# Shaping an antibody against ferrous iron transport protein A

The target is ferrous iron transport protein A from Eubacteriales. The binder, an antibody Fv, covers a surface made of the target's N-terminal loop, short stretches of helix, and strands that display hydrophobic side chains. All structures and effects on binding described here come from computation, not measurement.

Target sequence: MNVKPIPLSQMPLGKPARVAALACSGAERKRLLDLGVVDGTEIHPLYTSPFGNPAAYLVRGAVIALRRDVSDNVLVTYL

Starting antibody: VH: EVQLVESGGGLVQPGGSLRLSCAASGFTLSSYFMHWVRQAPGKGLEWVAYIYPGAGLTDYADSVKGRFTISADTSKNTAYLQMNSLRAEDTAVYYCSREGKGGGYGVGIAYWGQGTLVTVSS VL: DIQMTQSPSSLSASVGDRVTITCRASQAIDNRLAWYQQKPGKAPKLLIYAASSLQSGVPSRFSGSGSGTDFTLTISSLQPEDFATYYCQSDYGNPTFGQGTKVEIK

Modelled complex:
Amino acid sequence: MNVKPIPLSQMPLGKPARVAALACSGAERKRLLDLGVVDGTEIHPLYTSPFGNPAAYLVRGAVIALRRDVSDNVLVTYL
Amino acid sequence: EVQLVESGGGLVQPGGSLRLSCAASGFTLSSYFMHWVRQAPGKGLEWVAYIYPGAGLTDYADSVKGRFTISADTSKNTAYLQMNSLRAEDTAVYYCSREGKGGGYGVGIAYWGQGTLVTVSS
Amino acid sequence: DIQMTQSPSSLSASVGDRVTITCRASQAIDNRLAWYQQKPGKAPKLLIYAASSLQSGVPSRFSGSGSGTDFTLTISSLQPEDFATYYCQSDYGNPTFGQGTKVEIK
Repeated sequence: MNVKPIPLSQMPLGKPARVAALACSGAERKRLLDLGVVDGTEIHPLYTSPFGNPAAYLVRGAVIALRRDVSDNVLVTYL
Repeated sequence: EVQLVESGGGLVQPGGSLRLSCAASGFTLSSYFMHWVRQAPGKGLEWVAYIYPGAGLTDYADSVKGRFTISADTSKNTAYLQMNSLRAEDTAVYYCSREGKGGGYGVGIAYWGQGTLVTVSS
Repeated sequence: DIQMTQSPSSLSASVGDRVTITCRASQAIDNRLAWYQQKPGKAPKLLIYAASSLQSGVPSRFSGSGSGTDFTLTISSLQPEDFATYYCQSDYGNPTFGQGTKVEIK
């Protein structure tokens, strides 16, 4: 099956995803790696702030907030 | 302004090779999914391949897997499609295209080049 | 792979008509569906993404609906510039296009 990843920011809320790649760099990349957001990690979009940015994601049992400029560069596939 | 300009199409014999180029401007190539989509004369659209250069991700349609290679040179902001072992059924207009980004769920393939014609004929 | 089947293959219509084109996916694809318009000799133009979201610069007479497997593109009052071929496309995984629907003048 051909599976194309999508930006995490495009995942529907409540639909689980799996990280396929990180396309961000610098401090943002380091922060994501420190939080355990790596290839193969499950990540679940939960809810958005009132203005749609940032959004909350469940990762390894913790809720983290990611701004859209970060989540645009976390590539995921549907679980 | 986002622009995509394809080049490199032409007439080639079966079994031959051709390299298509897609020069991009108005955005940084490495940060987007880029696609090649082709259309045989009088026929519908067929997806060929994608690349996300910043993450080194590629994939291909089954019809071209093993014969075509998509690549990018981010220093030239240019994507390429290397087509080997060409067959008559590869005859088509080849479009370079870019997905949209941001703006919510599922932004589609928002930007398209003018297309370049590849004719594979003996 | 996801198969996209459009109906009808072609239709004839008059200016002012309401036109409906359908697209069926071989499996559920949520709202991961886009619609494109293509005129002869031109590249496709994105009309609708996410099943129902109107792309910037596209006239409001175009609308999309549906989710899961069944999707519809509607042109509420057909205009002369709307005679074209329309394609649906799934982006649930690797992109796949429907076979197209040609809208012709009656």

The prefixes H: and L: mark the antibody's heavy and light chains, and residues without a prefix belong to the target. Numbering runs sequentially along each chain rather than following an antibody scheme. Each trial is compared with the baseline, the best design so far.

## The light chain around Tyr78

Trial 1. L:Tyr92, in CDR-L3, rests against the target's Tyr78. What follows from changing L:tyrosine 92 to histidine?

Prediction: Binding is expected to stay about the same, and the baseline stands. Histidine also lies against Tyr78, while L:Arg32 trades its contact with that ring for a hydrogen bond to Gln10. A smaller aromatic ring seems sufficient in this setting.

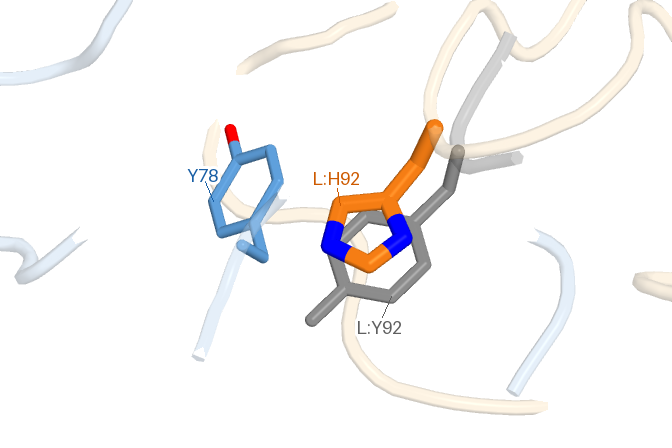
L:tyrosine 92 to histidine beside Tyr78, with the old side chain gray, the new one orange and the target blue. Throughout, dashed lines are the polar contacts of just the one model drawn; the text counts only contacts that most of the models share.

Trial 2. L:Arg32, in CDR-L1, lies against Ile6 and Tyr78. How does the design respond to changing L:arginine 32 to glycine?

Prediction: It is expected to be a far weaker binder. No reliable bound arrangement emerges, which suggests that the long side chain helps seat the antibody.

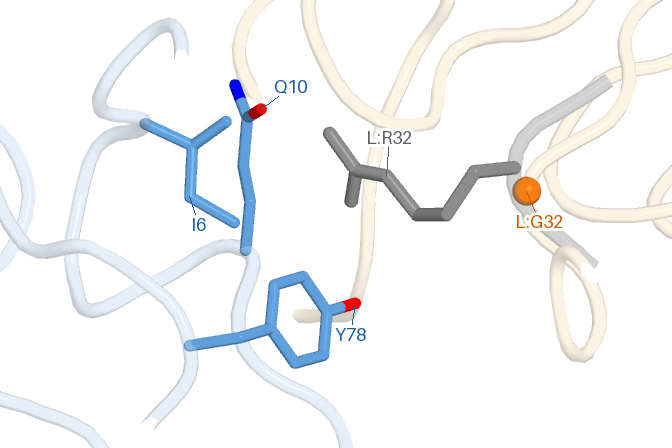
L:arginine 32 to glycine, with the target's Ile6, Gln10 and Tyr78.

Trial 3. What about L:arginine 32 to methionine, which offers Ile6 and Tyr78 a flexible, uncharged side chain?

Prediction: This substitution is predicted to weaken binding. Methionine reaches Tyr78 but not Ile6, and H:Tyr105 loses contact with Gln10 and Met11. Arginine's extra reach or its charged tip probably matters.

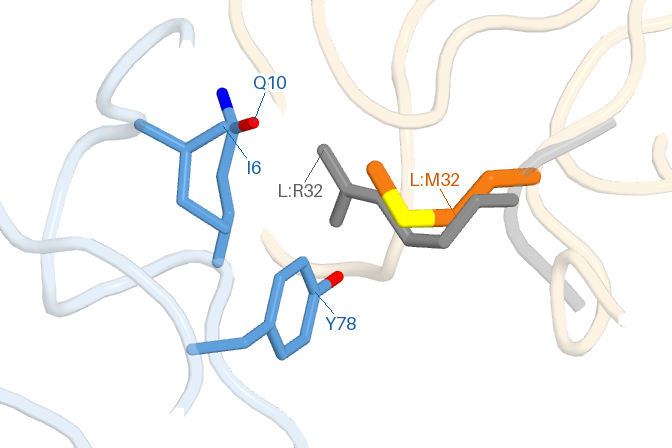
L:arginine 32 to methionine, near the target's Ile6, Gln10 and Tyr78.

Trial 4. L:Asp30, also in CDR-L1, forms a salt bridge with Lys15. What is the effect of changing L:aspartate 30 to tyrosine?

Prediction: The predicted effect is roughly neutral, so the substitution is not kept. The new ring leans on Lys15 and Tyr78, and that packing may offset the missing salt bridge.

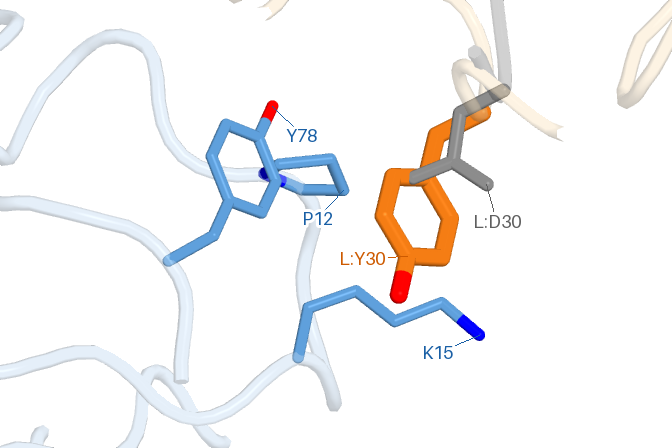
L:aspartate 30 to tyrosine, with the target's Pro12, Lys15 and Tyr78.

## Both chains around Lys4 and Leu75

Trial 5. H:Phe33, in CDR-H1, touches Lys4, Pro5 and Leu75. What happens on changing H:phenylalanine 33 to glycine?

Prediction: The antibody is predicted to bind far more weakly, and it cannot be placed on the target with confidence. The ring likely supplies a hydrophobic surface spanning the target's N-terminal loop and the strand carrying Leu75, which glycine cannot do.

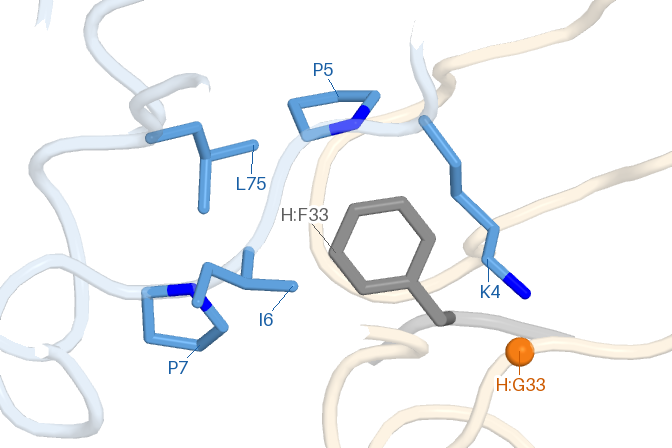
H:phenylalanine 33 to glycine, among the target's Lys4, Pro5, Ile6, Pro7 and Leu75.

Trial 6. In CDR-H2, H:Tyr52 contacts Ala23 and Leu75 and hydrogen-bonds to Asn73, while H:Asp59 only grazes Asn2. What comes of pairing H:tyrosine 52 to arginine with H:aspartate 59 to glutamate?

Prediction: The pair is predicted to strengthen binding, and both substitutions enter the baseline. H:Arg52 retains the Asn73 bond and the Leu75 contact, and adds a hydrogen bond to the backbone of Asp72. H:Glu59 still only grazes Asn2. Elsewhere, H:Ala55 meets Ala23, and both L:Arg32 and L:Tyr92 bond to the backbone of Lys4, although a few contacts go, including the Lys15 salt bridge. The added hydrogen bonds may explain the gain, but neither substitution can be credited alone.

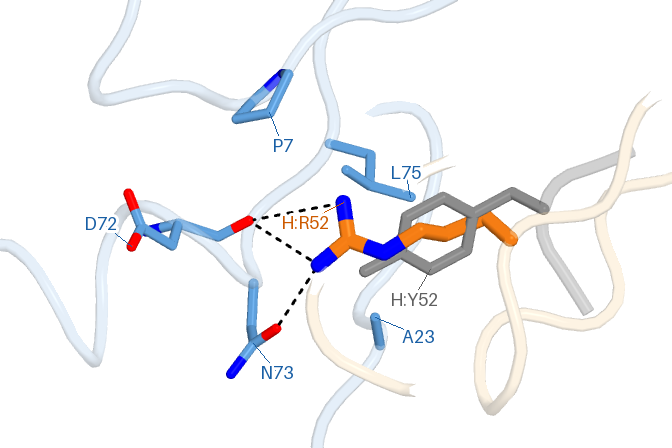
H:tyrosine 52 to arginine, with the target's Ala23, Asp72, Asn73 and Leu75.

Trial 7. L:Arg32 now bonds to the backbone of Lys4, while sitting close to that residue's positive charge. How does changing L:arginine 32 to leucine play out?

Prediction: The predicted effect is strongly negative. Leucine makes no lasting contact with the target, and the backbone bond from L:Tyr92 to Lys4 also disappears. These bonds appear to be worth more than any relief from charge repulsion.

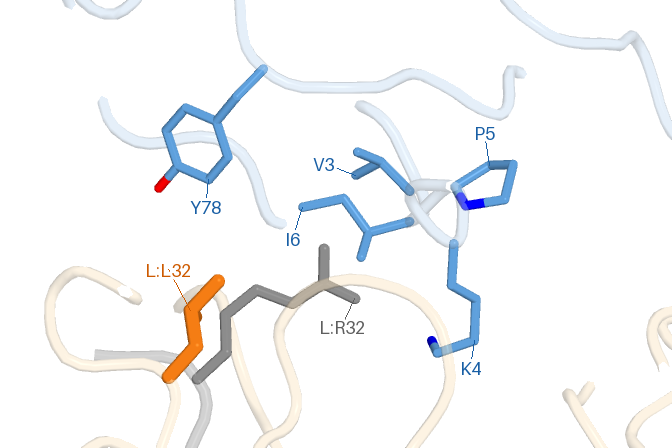
L:arginine 32 to leucine, with the target's Val3 through Ile6 and Tyr78.

Trial 8. H:Phe33 sits against Lys4 and Leu75, and L:Arg32 holds the Lys4 backbone. What if H:phenylalanine 33 to tyrosine accompanies L:arginine 32 to glycine?

Prediction: The combination is expected to hurt. The antibody shifts, and H:Tyr33 keeps Lys4, leaves Leu75 and hydrogen-bonds to the backbone of Pro5. L:Gly32 has no stable contact, and L:Tyr92 again loses its bond to Lys4. The earlier trials make the missing arginine a likely cause, but the tyrosine's own effect is unresolved.

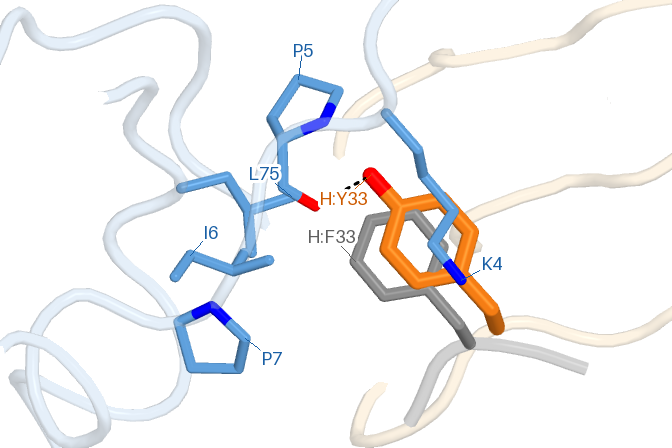
H:phenylalanine 33 to tyrosine, with the target's Lys4 through Pro7 and Leu75.

## The CDR3 loops, Gln10 and the N-terminus

Trial 9. H:Tyr105, in CDR-H3, lies against Pro12 and Tyr78. What does changing H:tyrosine 105 to serine do?

Prediction: Little change in binding is expected, and tyrosine stays. Serine has no persistent contact with the target, while L:Ile2 picks up Met1. Either the ring contributes little or the new contact compensates.

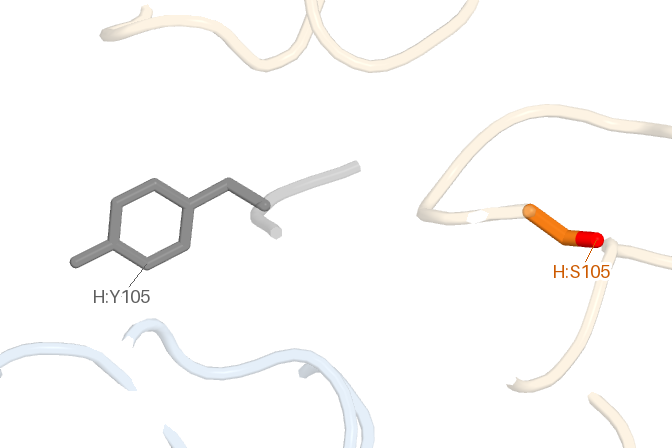
H:tyrosine 105 to serine, with the old binder laid onto the new pose and no target residue near enough to draw.

Trial 10. L:Asp30 now hydrogen-bonds to Tyr78. In CDR-L3, L:Asp91 brushes Lys4, and L:Gly93 skims Asn2, Val3 and Lys4. What results from combining L:aspartate 30 to tyrosine, L:aspartate 91 to serine and L:glycine 93 to serine?

Prediction: This design is predicted to bind more tightly and becomes the baseline. L:Tyr30 rests on Tyr78, L:Ser93 meets Met1, and L:Ser91 remains marginal at Lys4. L:Ile2 also reaches Met1, and H:Tyr105 forms a backbone-to-backbone hydrogen bond with Gln10. Because L:Tyr30 alone is neutral in trial 4, the serines or the combination may be responsible, though the baseline differs between the two trials.

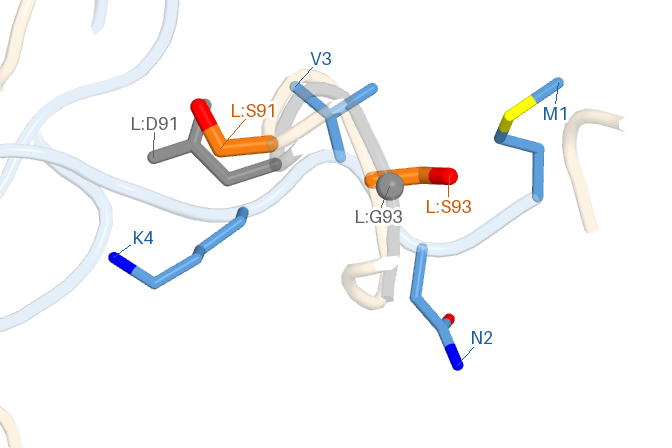
L:glycine 93 to serine and L:aspartate 91 to serine, beside the target's Met1 through Lys4.

Trial 11. H:Gly104, in CDR-H3, makes only glancing contact with Gln10 and Pro12. How does changing H:glycine 104 to isoleucine affect binding?

Prediction: The substitution is expected to help, and it is carried forward. Isoleucine itself hardly touches Gln10, and the new contact is elsewhere, a backbone hydrogen bond between L:Asn94 and Asn2. Local contacts do not explain the gain. One possibility is that a branched residue restrains a flexible, glycine-rich loop.

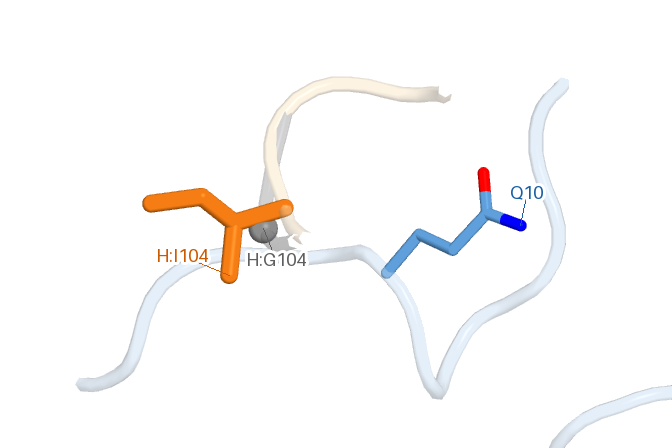
H:glycine 104 to isoleucine, beside the target's Gln10.

## The target's strands and the neighboring loop

Trial 12. H:Arg52 lies against Ala23 and Leu75 and hydrogen-bonds to Asn73. What is the consequence of changing H:arginine 52 to proline?

Prediction: A much weaker binder is expected, with no dependable placement on the target. Proline lacks the reach and hydrogen-bonding groups that both tyrosine and arginine offer here, and it may also distort CDR-H2.

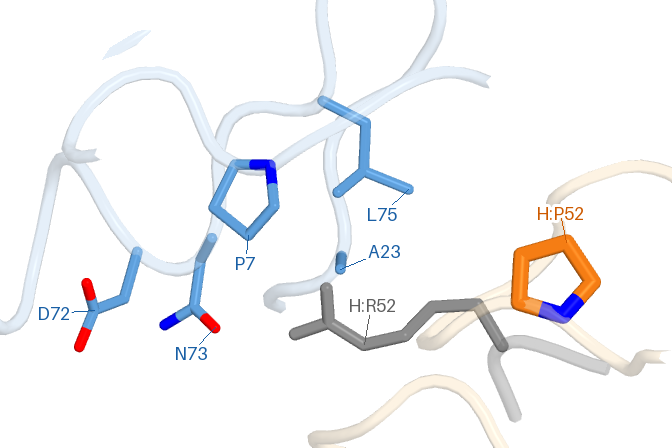
H:arginine 52 to proline, with the target's Ala23, Asp72, Asn73 and Leu75.

Trial 13. L:Arg32 touches Tyr78, L:Tyr92 touches Val3, and both bond to the Lys4 backbone. What happens with L:arginine 32 to lysine plus L:tyrosine 92 to asparagine?

Prediction: Together they are predicted to weaken binding greatly. L:Lys32 still touches Tyr78, but L:Asn92 only brushes Lys4, and both bonds to that backbone vanish. So do the bonds from H:Glu59 to Asn2 and from H:Tyr105 to Gln10, although H:Lys101 gains one to Arg68. Positive charge alone may not replace arginine, but the two substitutions cannot be separated here.

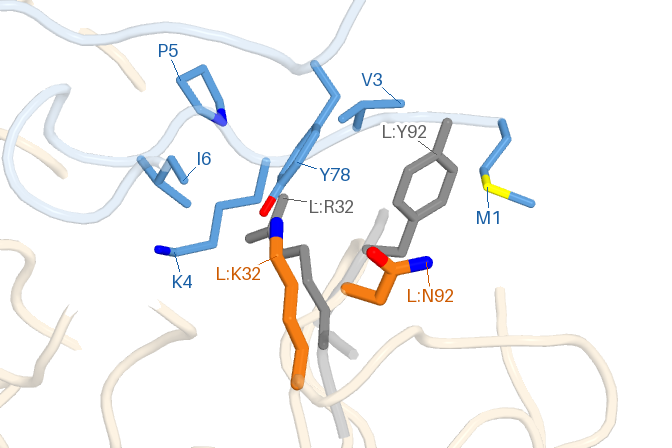
L:arginine 32 to lysine and L:tyrosine 92 to asparagine, with the target's Val3, Lys4, Ile6 and Tyr78.

Trial 14. H:Tyr105 rests on Pro12 and Tyr78 while its backbone bonds to Gln10. What does changing H:tyrosine 105 to isoleucine bring?

Prediction: The predicted effect is negative. Isoleucine preserves those contacts, yet L:Tyr30 leaves Tyr78, and the bonds from H:Val107 to Gln10 and from L:Asn94 to Asn2 are lost. Since serine is tolerated on an earlier baseline, the cause may be isoleucine's branched shape disturbing the fit more than the absence of a ring.

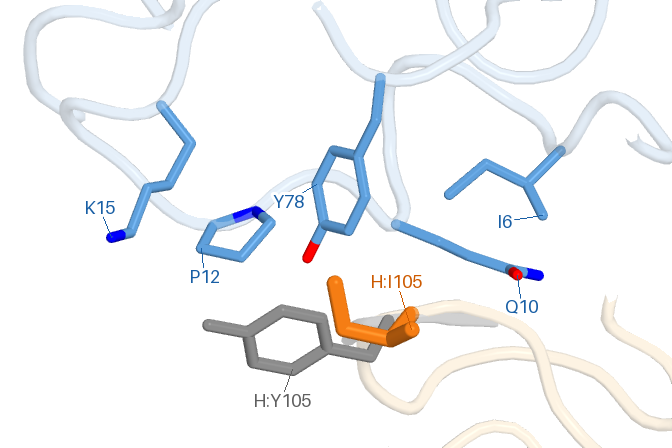
H:tyrosine 105 to isoleucine, with the target's Gln10, Pro12 and Tyr78.

Trial 15. H:Ala55, in CDR-H2, touches Ala23. L:Ser91 grazes Lys4, and L:Tyr92 contacts Val3 and bonds to the Lys4 backbone. How do H:alanine 55 to proline, L:serine 91 to alanine and L:tyrosine 92 to leucine fare together?

Prediction: The design is predicted to bind much more weakly, and the baseline is unchanged. H:Pro55 reaches Ala21 as well as Ala23, but L:Ala91 has no lasting contact and L:Leu92 scarcely meets Lys4. L:Arg32 gains Ile6 while losing its Lys4 bond, and CDR-H3 loses contacts with Gln10 and Tyr78 while gaining one with Arg68. Releasing the Lys4 backbone is a plausible cause, though no single substitution can be blamed.

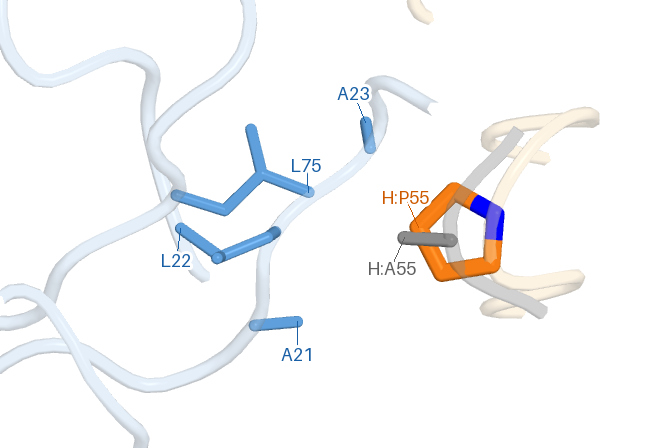
H:alanine 55 to proline, with the target's Ala21, Leu22, Ala23 and Leu75.

## The whole interface

The best design is the one from trial 11, which is expected to be a far stronger binder than the starting antibody. Its new residues are H:Arg52, H:Glu59, H:Ile104, L:Tyr30, L:Ser91 and L:Ser93.

Final antibody: VH: EVQLVESGGGLVQPGGSLRLSCAASGFTLSSYFMHWVRQAPGKGLEWVAYIRPGAGLTEYADSVKGRFTISADTSKNTAYLQMNSLRAEDTAVYYCSREGKGGIYGVGIAYWGQGTLVTVSS VL: DIQMTQSPSSLSASVGDRVTITCRASQAIYNRLAWYQQKPGKAPKLLIYAASSLQSGVPSRFSGSGSGTDFTLTISSLQPEDFATYYCQSSYSNPTFGQGTKVEIK

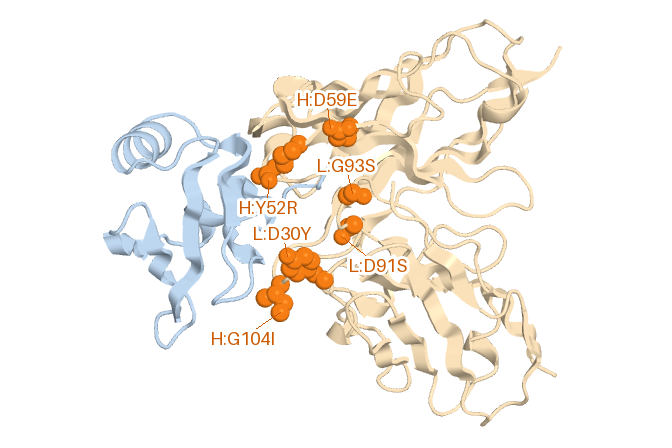
The final complex, with the target pale blue, the binder pale orange and the side chains that differ from the start as orange spheres.

The predictions favor a binder that holds the target's N-terminal loop by its backbone, with L:Arg32 and L:Tyr92 bonding to Lys4 and L:Asn94 to Asn2. Arginine is preferred at L:32 despite the like charge nearby. An aromatic ring looks safest at L:92, although the nonaromatic alternatives appear only in combinations. Around Lys4, the model places the rings of H:Phe33 and H:Tyr50 and a salt bridge from H:Glu99, of which only H:Phe33 is tested.

Near Leu75, the predictions favor a ring at H:33 and a long side chain at H:52 that can both pack and hydrogen-bond to Asn73. They also favor isoleucine over glycine at H:104. H:Arg52 with H:Glu59, and L:Tyr30 with the two serines, are supported as groups.

The changes to avoid are glycine at H:33, proline at H:52, isoleucine at H:105, and glycine, leucine or methionine at L:32. More broadly, the predictions favor keeping the hydrogen bonds to the Lys4 backbone over gaining contacts at the edge of the site.